# Nanobody substitutions against a halobacterial quinol monooxygenase

Target, quinol monooxygenase from Halobacteria (possibly one domain): MWPELSKIVLHASFPIDPDRRDEALELVDDLVEQSQAEDGMIEYRATTDVQDSNVIRFFEQYEDAEAFESHTETAHFQEFEAALPDLLAGEPEVIRFDIDSATELEL

Starting nanobody: QVQLQESGGGLVQAGGSLRLSCTVSGRTYGNYALGWFRQAAGKGREFVAAMNWEDGSTYHTDSVKGRFTISKDSAKNTMYLQMNSLKPEDTAVYYCAHMFFGFIRRSPEPYGNWGQGTQVTVSS

Folding the sequences together gives this model.
Amino acid sequence: MWPELSKIVLHASFPIDPDRRDEALELVDDLVEQSQAEDGMIEYRATTDVQDSNVIRFFEQYEDAEAFESHTETAHFQEFEAALPDLLAGEPEVIRFDIDSATELEL
Amino acid sequence: QVQLQESGGGLVQAGGSLRLSCTVSGRTYGNYALGWFRQAAGKGREFVAAMNWEDGSTYHTDSVKGRFTISKDSAKNTMYLQMNSLKPEDTAVYYCAHMFFGFIRRSPEPYGNWGQGTQVTVSS
Repeated sequence: MWPELSKIVLHASFPIDPDRRDEALELVDDLVEQSQAEDGMIEYRATTDVQDSNVIRFFEQYEDAEAFESHTETAHFQEFEAALPDLLAGEPEVIRFDIDSATELEL
Repeated sequence: QVQLQESGGGLVQAGGSLRLSCTVSGRTYGNYALGWFRQAAGKGREFVAAMNWEDGSTYHTDSVKGRFTISKDSAKNTMYLQMNSLKPEDTAVYYCAHMFFGFIRRSPEPYGNWGQGTQVTVSS
């Protein structure tokens, strides 16, 4: 019954200082790589916004709340946490969804 | 960049009180946590207390619970540490620290911005 238990989805956006964009992208690339190797990580992806290349967007999906909590305690997340305030140029948005299930649709 | 300035340290006799201040300036985005750490001579930085800035929730380490109270004045962008019933073992440099996301972390690593510190000396 695992797919029908609580899953955690996060959508986040971080407006980045254009002068620090290359630094931010390098940090995020490492964060994504290490996060994808975590137990309980279903999806961890960062993209830039088509309408504003200085906005980095995260799409994250975890098996459960324990997996999300473990992610926030990793060294790679805490490194991102420490660097982020100096990289931002605007208000971030972070939304957590607690969902009952996730199903890949066949097209 | 986030900037932090502590004040209020000094010399006080055991049993006395001090109030430390930490003023936050510069660009701040999103929610954050502010923490108090202290460093006694020859030791690492020890967590004292912290607060989630947005919702005001707080945590104090056991050794200061009941004696130290963390609070804020949002209009002045200032966090306070009221230290009562001070003991010689409270002698340390006290640092204010800033961390993104508002999580209250007890280790120093996720805190990316720090003040210069203010000395508190408690004599017998």

The target site comprises helical residues Thr72, Glu73, Phe77, Gln78, Phe80, Glu81, Ala82, Leu84, Pro85 and Asp86, loop residues Leu88 through Pro92, and strand residue Phe14. Numbering is sequential along each chain, not by an antibody scheme.

All structures and binding outcomes here are computed, not measured. Each design is compared with the reference, the best design so far. Substituted residues belong to the nanobody, and their contact partners to the target.

## 1. Y29F

Problem: Tyr29 lies in CDR1 of the starting nanobody, which has no reliable pose. Would Y29F hurt binding?

Solution: Yes, it is predicted to hurt. The pose stays uncertain, so contacts cannot explain the cost of removing the hydroxyl.

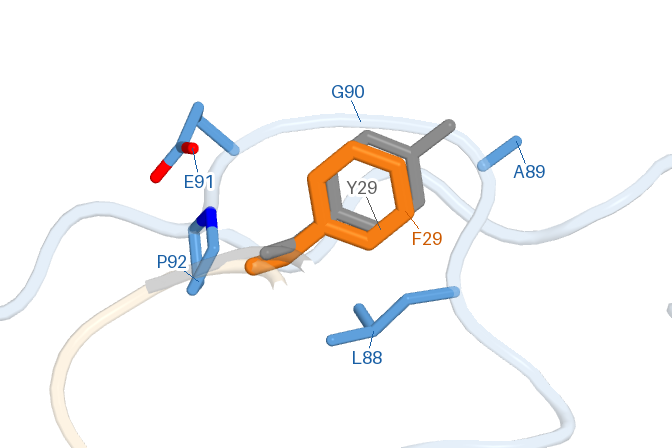
Y29F beside target Leu88 through Pro92, with the old side chain gray, the new one orange and target residues blue. Dashes in these pictures mark polar contacts in a single prediction; some don't hold up in repeat predictions, and the text doesn't count them.

## 2. M99L

Problem: Met99, in CDR3, has no assignable contacts. Does M99L damage the interface?

Solution: No, it likely benefits predicted binding, and this design becomes the reference. A credible pose emerges, with Leu99 against Glu81. The less flexible leucine may help settle the loop.

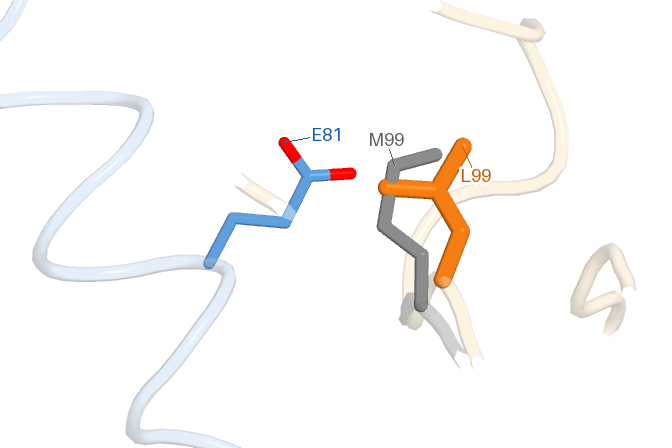
M99L with target Glu81.

## 3. Y29D

Problem: Tyr29 now lies along target Leu88 through Pro92. True or false: the Y29D design binds less tightly than the reference.

Solution: True, it is predicted to bind less tightly, and the pose becomes uncertain. Aspartate probably covers this loop poorly and may repel Glu91.

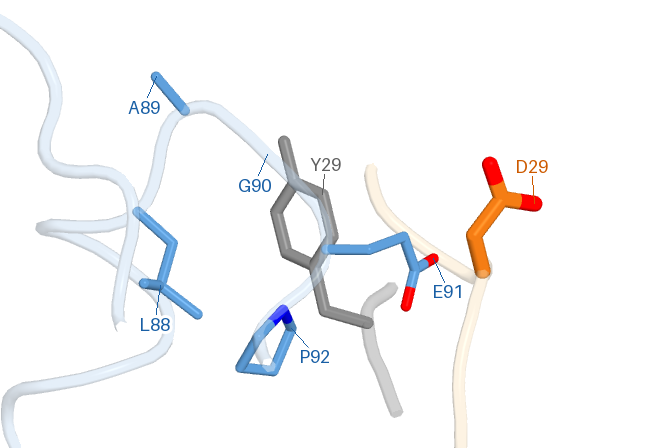
Y29D laid onto the earlier pose, beside target Leu88 through Pro92.

## 4. R105T and G112S

Problem: In CDR3, Arg105 hydrogen-bonds to the Thr72 backbone and forms a salt bridge with Glu81, while Gly112 grazes Ala82. How does binding shift, if at all, with R105T and G112S?

Solution: Predicted binding drops sharply, with no dependable pose. Threonine lacks arginine's reach and charge, but either substitution could be responsible.

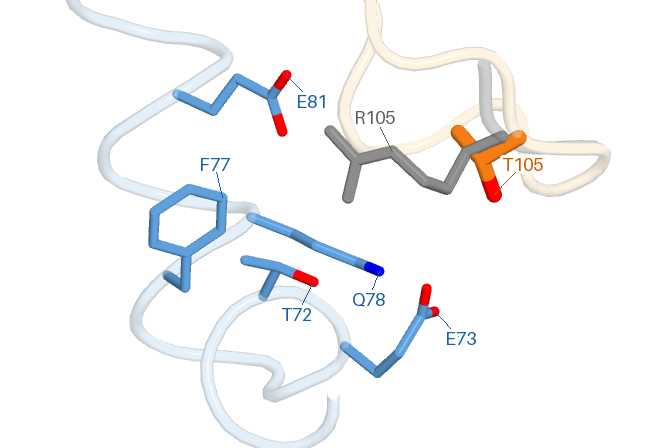
R105T laid onto the earlier pose, near target Thr72, Glu73 and Glu81.

## 5. F100Y and G112D

Problem: Phe100, in CDR3, nestles against Leu84, Pro85, Leu88 and Pro92, and Gly112 skims Ala82. Are F100Y and G112D together deleterious?

Solution: Yes, severely so in the prediction, and the pose is unresolved. A hydroxyl may suit this nonpolar patch badly, and aspartate adds negative charge near an acidic helix. This design cannot separate their effects.

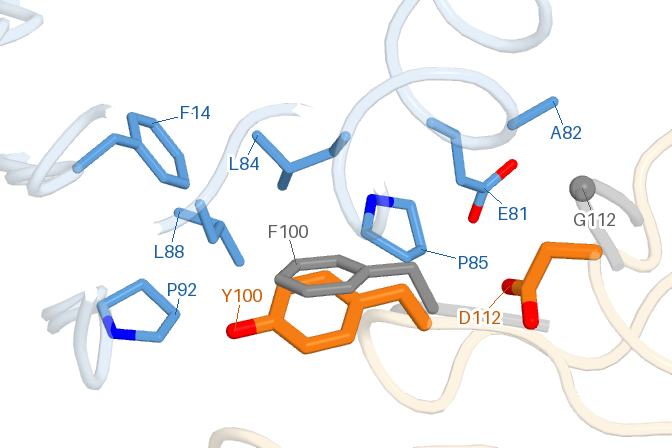
F100Y and G112D near target Ala82, Leu84, Pro85, Leu88 and Pro92.

## 6. R105W

Problem: Arg105 links the Thr72 backbone and Glu81. Would R105W hurt how the nanobody sticks?

Solution: Yes, it is predicted to hurt greatly, leaving no reliable pose. Tryptophan cannot form a salt bridge, suggesting that bulk is no replacement for charge here.

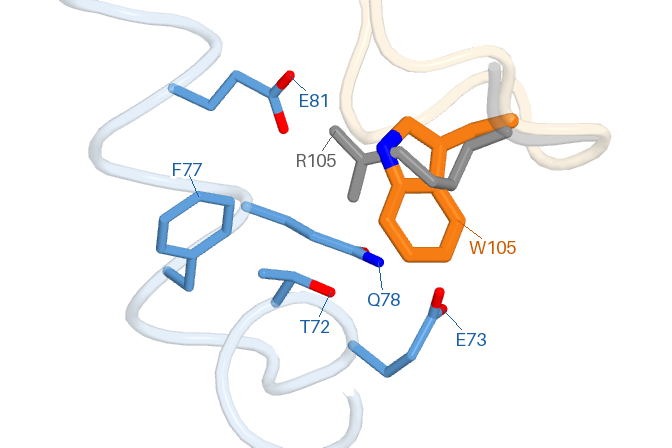
R105W laid onto the earlier pose, near target Thr72, Glu73 and Glu81.

## 7. G112F and N113F

Problem: Gly112 brushes Ala82, and its CDR3 neighbor Asn113 lightly touches Pro85 and Asp86. Do G112F and N113F damage the interface?

Solution: Yes, predicted binding suffers and the docking becomes unclear. Either ring might crowd the helix or distort CDR3.

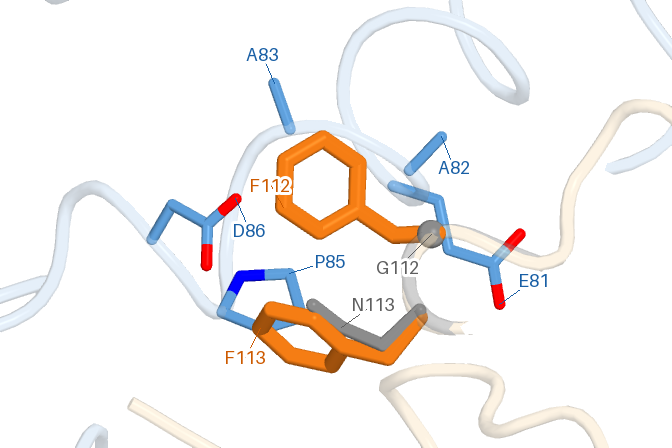
G112F and N113F laid onto the earlier pose, near target Ala82, Pro85 and Asp86.

## 8. F100W

Problem: Phe100 sits among Leu84, Pro85, Leu88 and Pro92. True or false: the F100W design binds less tightly than the reference.

Solution: True, predicted binding is much weaker, without a trustworthy pose. Together with the tyrosine design, this suggests a snug site with little room beyond a phenyl ring.

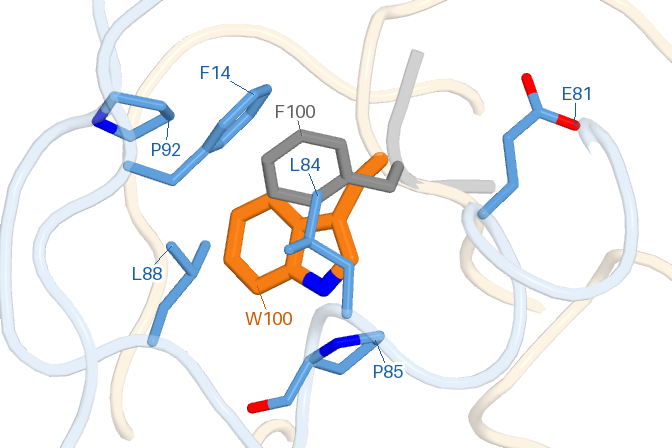
F100W with target Leu84, Pro85, Leu88 and Pro92.

## 9. G30A

Problem: Gly30, in CDR1, hydrogen-bonds through its backbone to Glu91. How does binding shift, if at all, with G30A?

Solution: It shifts downward in the prediction, and the pose is no longer clear. Alanine keeps the same backbone groups, but its methyl may disfavor the conformation that presents them.

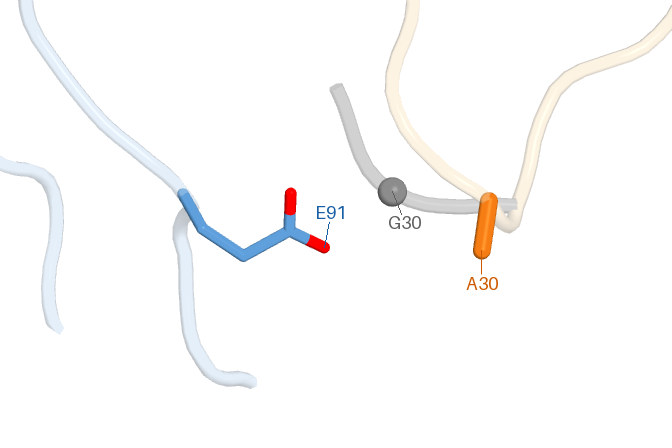
G30A with target Glu91.

## 10. R105W and S107L

Problem: Arg105 engages Thr72 and Glu81, while Ser107, also in CDR3, just reaches Gln78. Are R105W and S107L together deleterious?

Solution: Yes, predicted binding falls steeply, with no settled pose. R105W alone also causes a large loss, so leucine offers no evident rescue and its own effect is unknown.

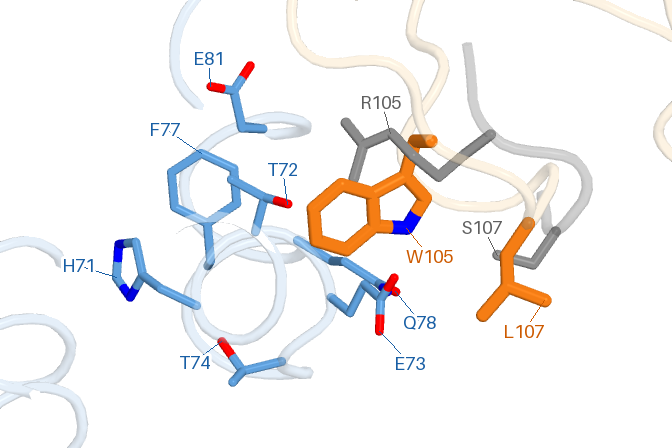
R105W and S107L near target Thr72, Glu73, Gln78 and Glu81.

## 11. G112D

Problem: Gly112 makes only glancing contact with Ala82. Would G112D alone hurt binding?

Solution: Yes, it is predicted to hurt, and the pose is uncertain. Every design replacing Gly112 fares worse, perhaps because the loop needs glycine's smallness or flexibility. The larger loss in design 5 suggests that F100Y adds its own harm.

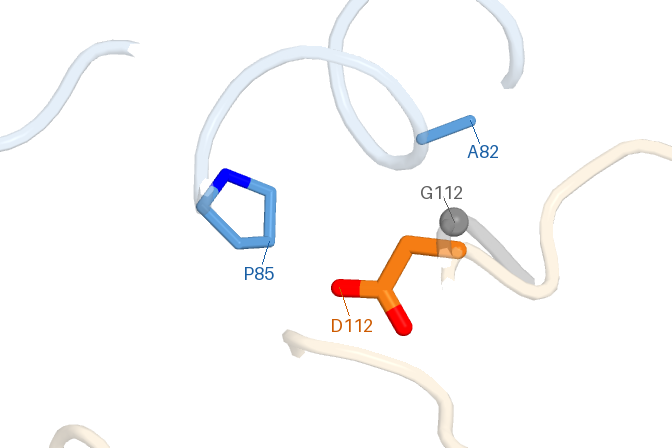
G112D with target Ala82 and Pro85.

## 12. N113K

Problem: Asn113 sits at the fringe of Pro85 and Asp86. Does N113K damage the interface?

Solution: No, predicted binding benefits greatly, and this design becomes the reference, keeping Leu99. Lys113 rests on Pro85 and forms a salt bridge with Asp86, so its length and charge probably both help. Elsewhere, nanobody Arg105 gains packing and another hydrogen bond with Thr72 but loses its Glu81 bridge, and nanobody His98 leaves Pro85.

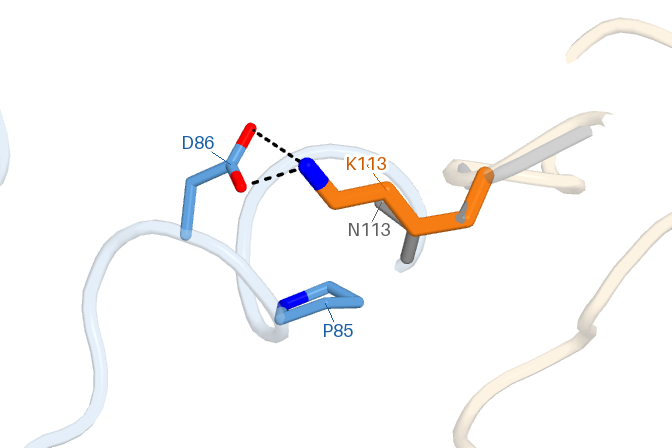
N113K with target Pro85 and Asp86.

## 13. Y29T

Problem: Tyr29 covers Leu88, Gly90, Glu91 and Pro92. True or false: the Y29T design binds less tightly than the reference.

Solution: True, by a wide predicted margin. Thr29 only grazes Glu91. Nanobody Phe103 gains contact with Thr72 and Phe77, and Arg105 pairs with Glu73, but these apparently cannot offset the missing ring.

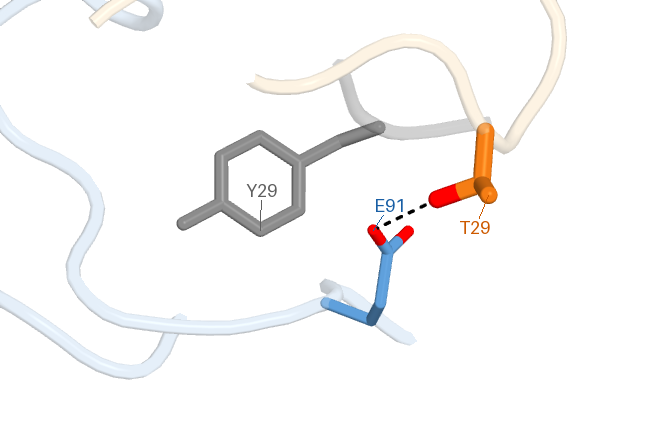
Y29T near target Glu91, with the old binder laid onto the new pose.

## 14. T28K

Problem: Thr28, in CDR1, has no consistent target contact. How does binding shift, if at all, with T28K?

Solution: Predicted binding declines. Lys28 finds no lasting partner either, although nanobody Tyr29 gains a hydrogen bond to the Ala89 backbone. The contacts do not explain the decline.

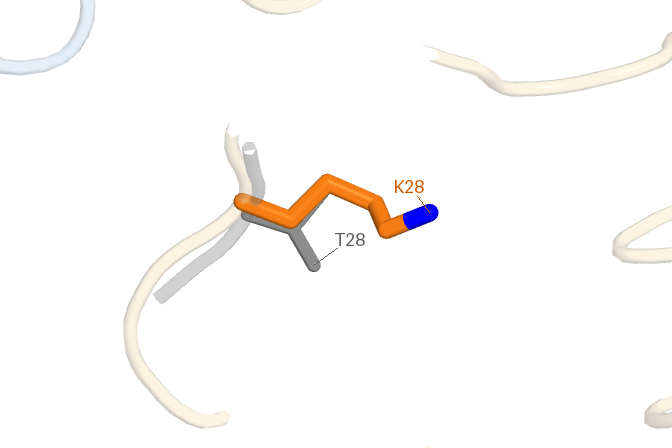
T28K, with no target residue close enough to be drawn.

## 15. Y29G

Problem: Tyr29 leans on Leu88 and Gly90 through Pro92. Is Y29G deleterious?

Solution: Yes, it is predicted to be strongly deleterious. Gly29 scarcely meets Glu91, and nanobody Arg105 stops packing against Thr72. Nanobody Arg27 gains hydrogen bonds to the Leu88 and Ala89 backbones, and Phe101 reaches Phe80, yet losing the ring's broad surface seems to outweigh these gains.

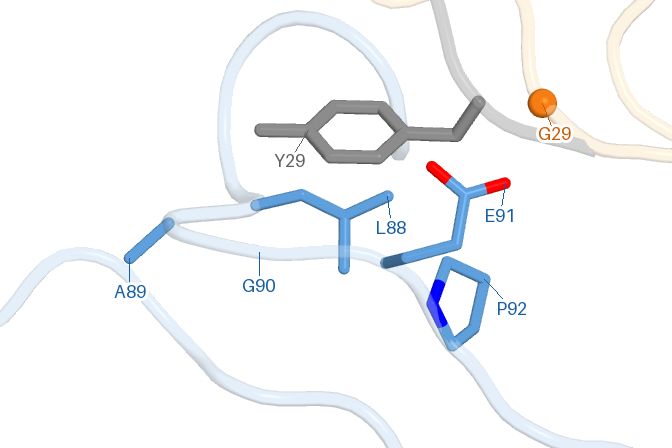
Y29G beside target Leu88 through Pro92.

## 16. L99N and S107T

Problem: Leu99 rests against Glu81, and Ser107 brushes Gln78. Would L99N and S107T hurt binding?

Solution: No, they are predicted to help, and this design becomes the reference. Asn99 keeps the Glu81 packing and adds a hydrogen bond, while Thr107 still only brushes Gln78. Nanobody Phe101 gains Phe80 but loses a backbone hydrogen bond to Glu81. Phe103 settles against Thr72 and Phe77, while Arg105 gives up its packing and one hydrogen bond with Thr72. Asparagine's amide plausibly suits the glutamate, but neither substitution is tested alone.

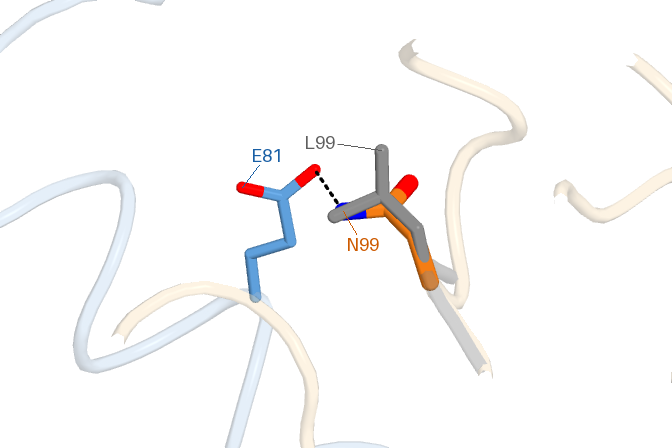
L99N with target Glu81.

## What the target wants

The best design carries M99N, S107T and N113K, with a confidently modelled interface and far better predicted binding than the start.

Final nanobody: QVQLQESGGGLVQAGGSLRLSCTVSGRTYGNYALGWFRQAAGKGREFVAAMNWEDGSTYHTDSVKGRFTISKDSAKNTMYLQMNSLKPEDTAVYYCAHNFFGFIRRTPEPYGKWGQGTQVTVSS

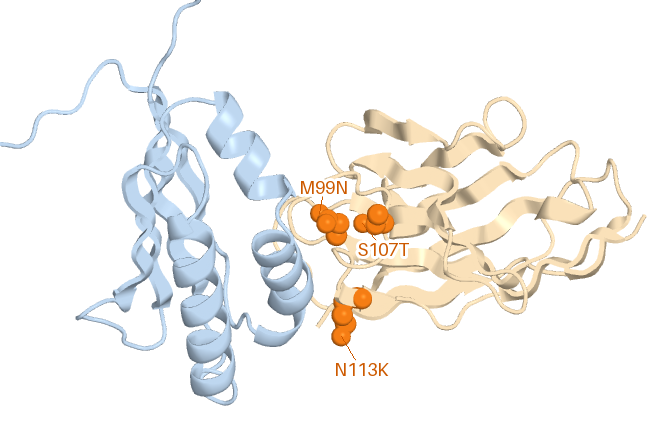
The final complex, with the target pale blue, the binder pale orange and side chains differing from the start as orange spheres.

The predictions favor aromatic packing flanked by positive charges. On the nanobody, keep Tyr29 along the Leu88 to Pro92 loop and Phe100 against Leu84, Pro85, Leu88 and Pro92. Phe101 contacts Phe14, Phe77, Phe80, Glu81 and Leu84, and Phe103 meets Thr72 and Phe77, though neither ring is varied here.

The acidic residues appear to favor long cations and hydrogen-bond donors. In the final model, nanobody Arg105 bridges Glu73 and Glu81, bonds to the Thr72 backbone and lies against Gln78. Lys113 pairs with Asp86, and Asn99 bonds to Glu81.

The predictions argue against smaller residues at nanobody position 29, larger rings at 100, losing the charge at 105, and replacing Gly30 or Gly112. Added positive charge is favored where it meets a partner, as at 113, but not at 28.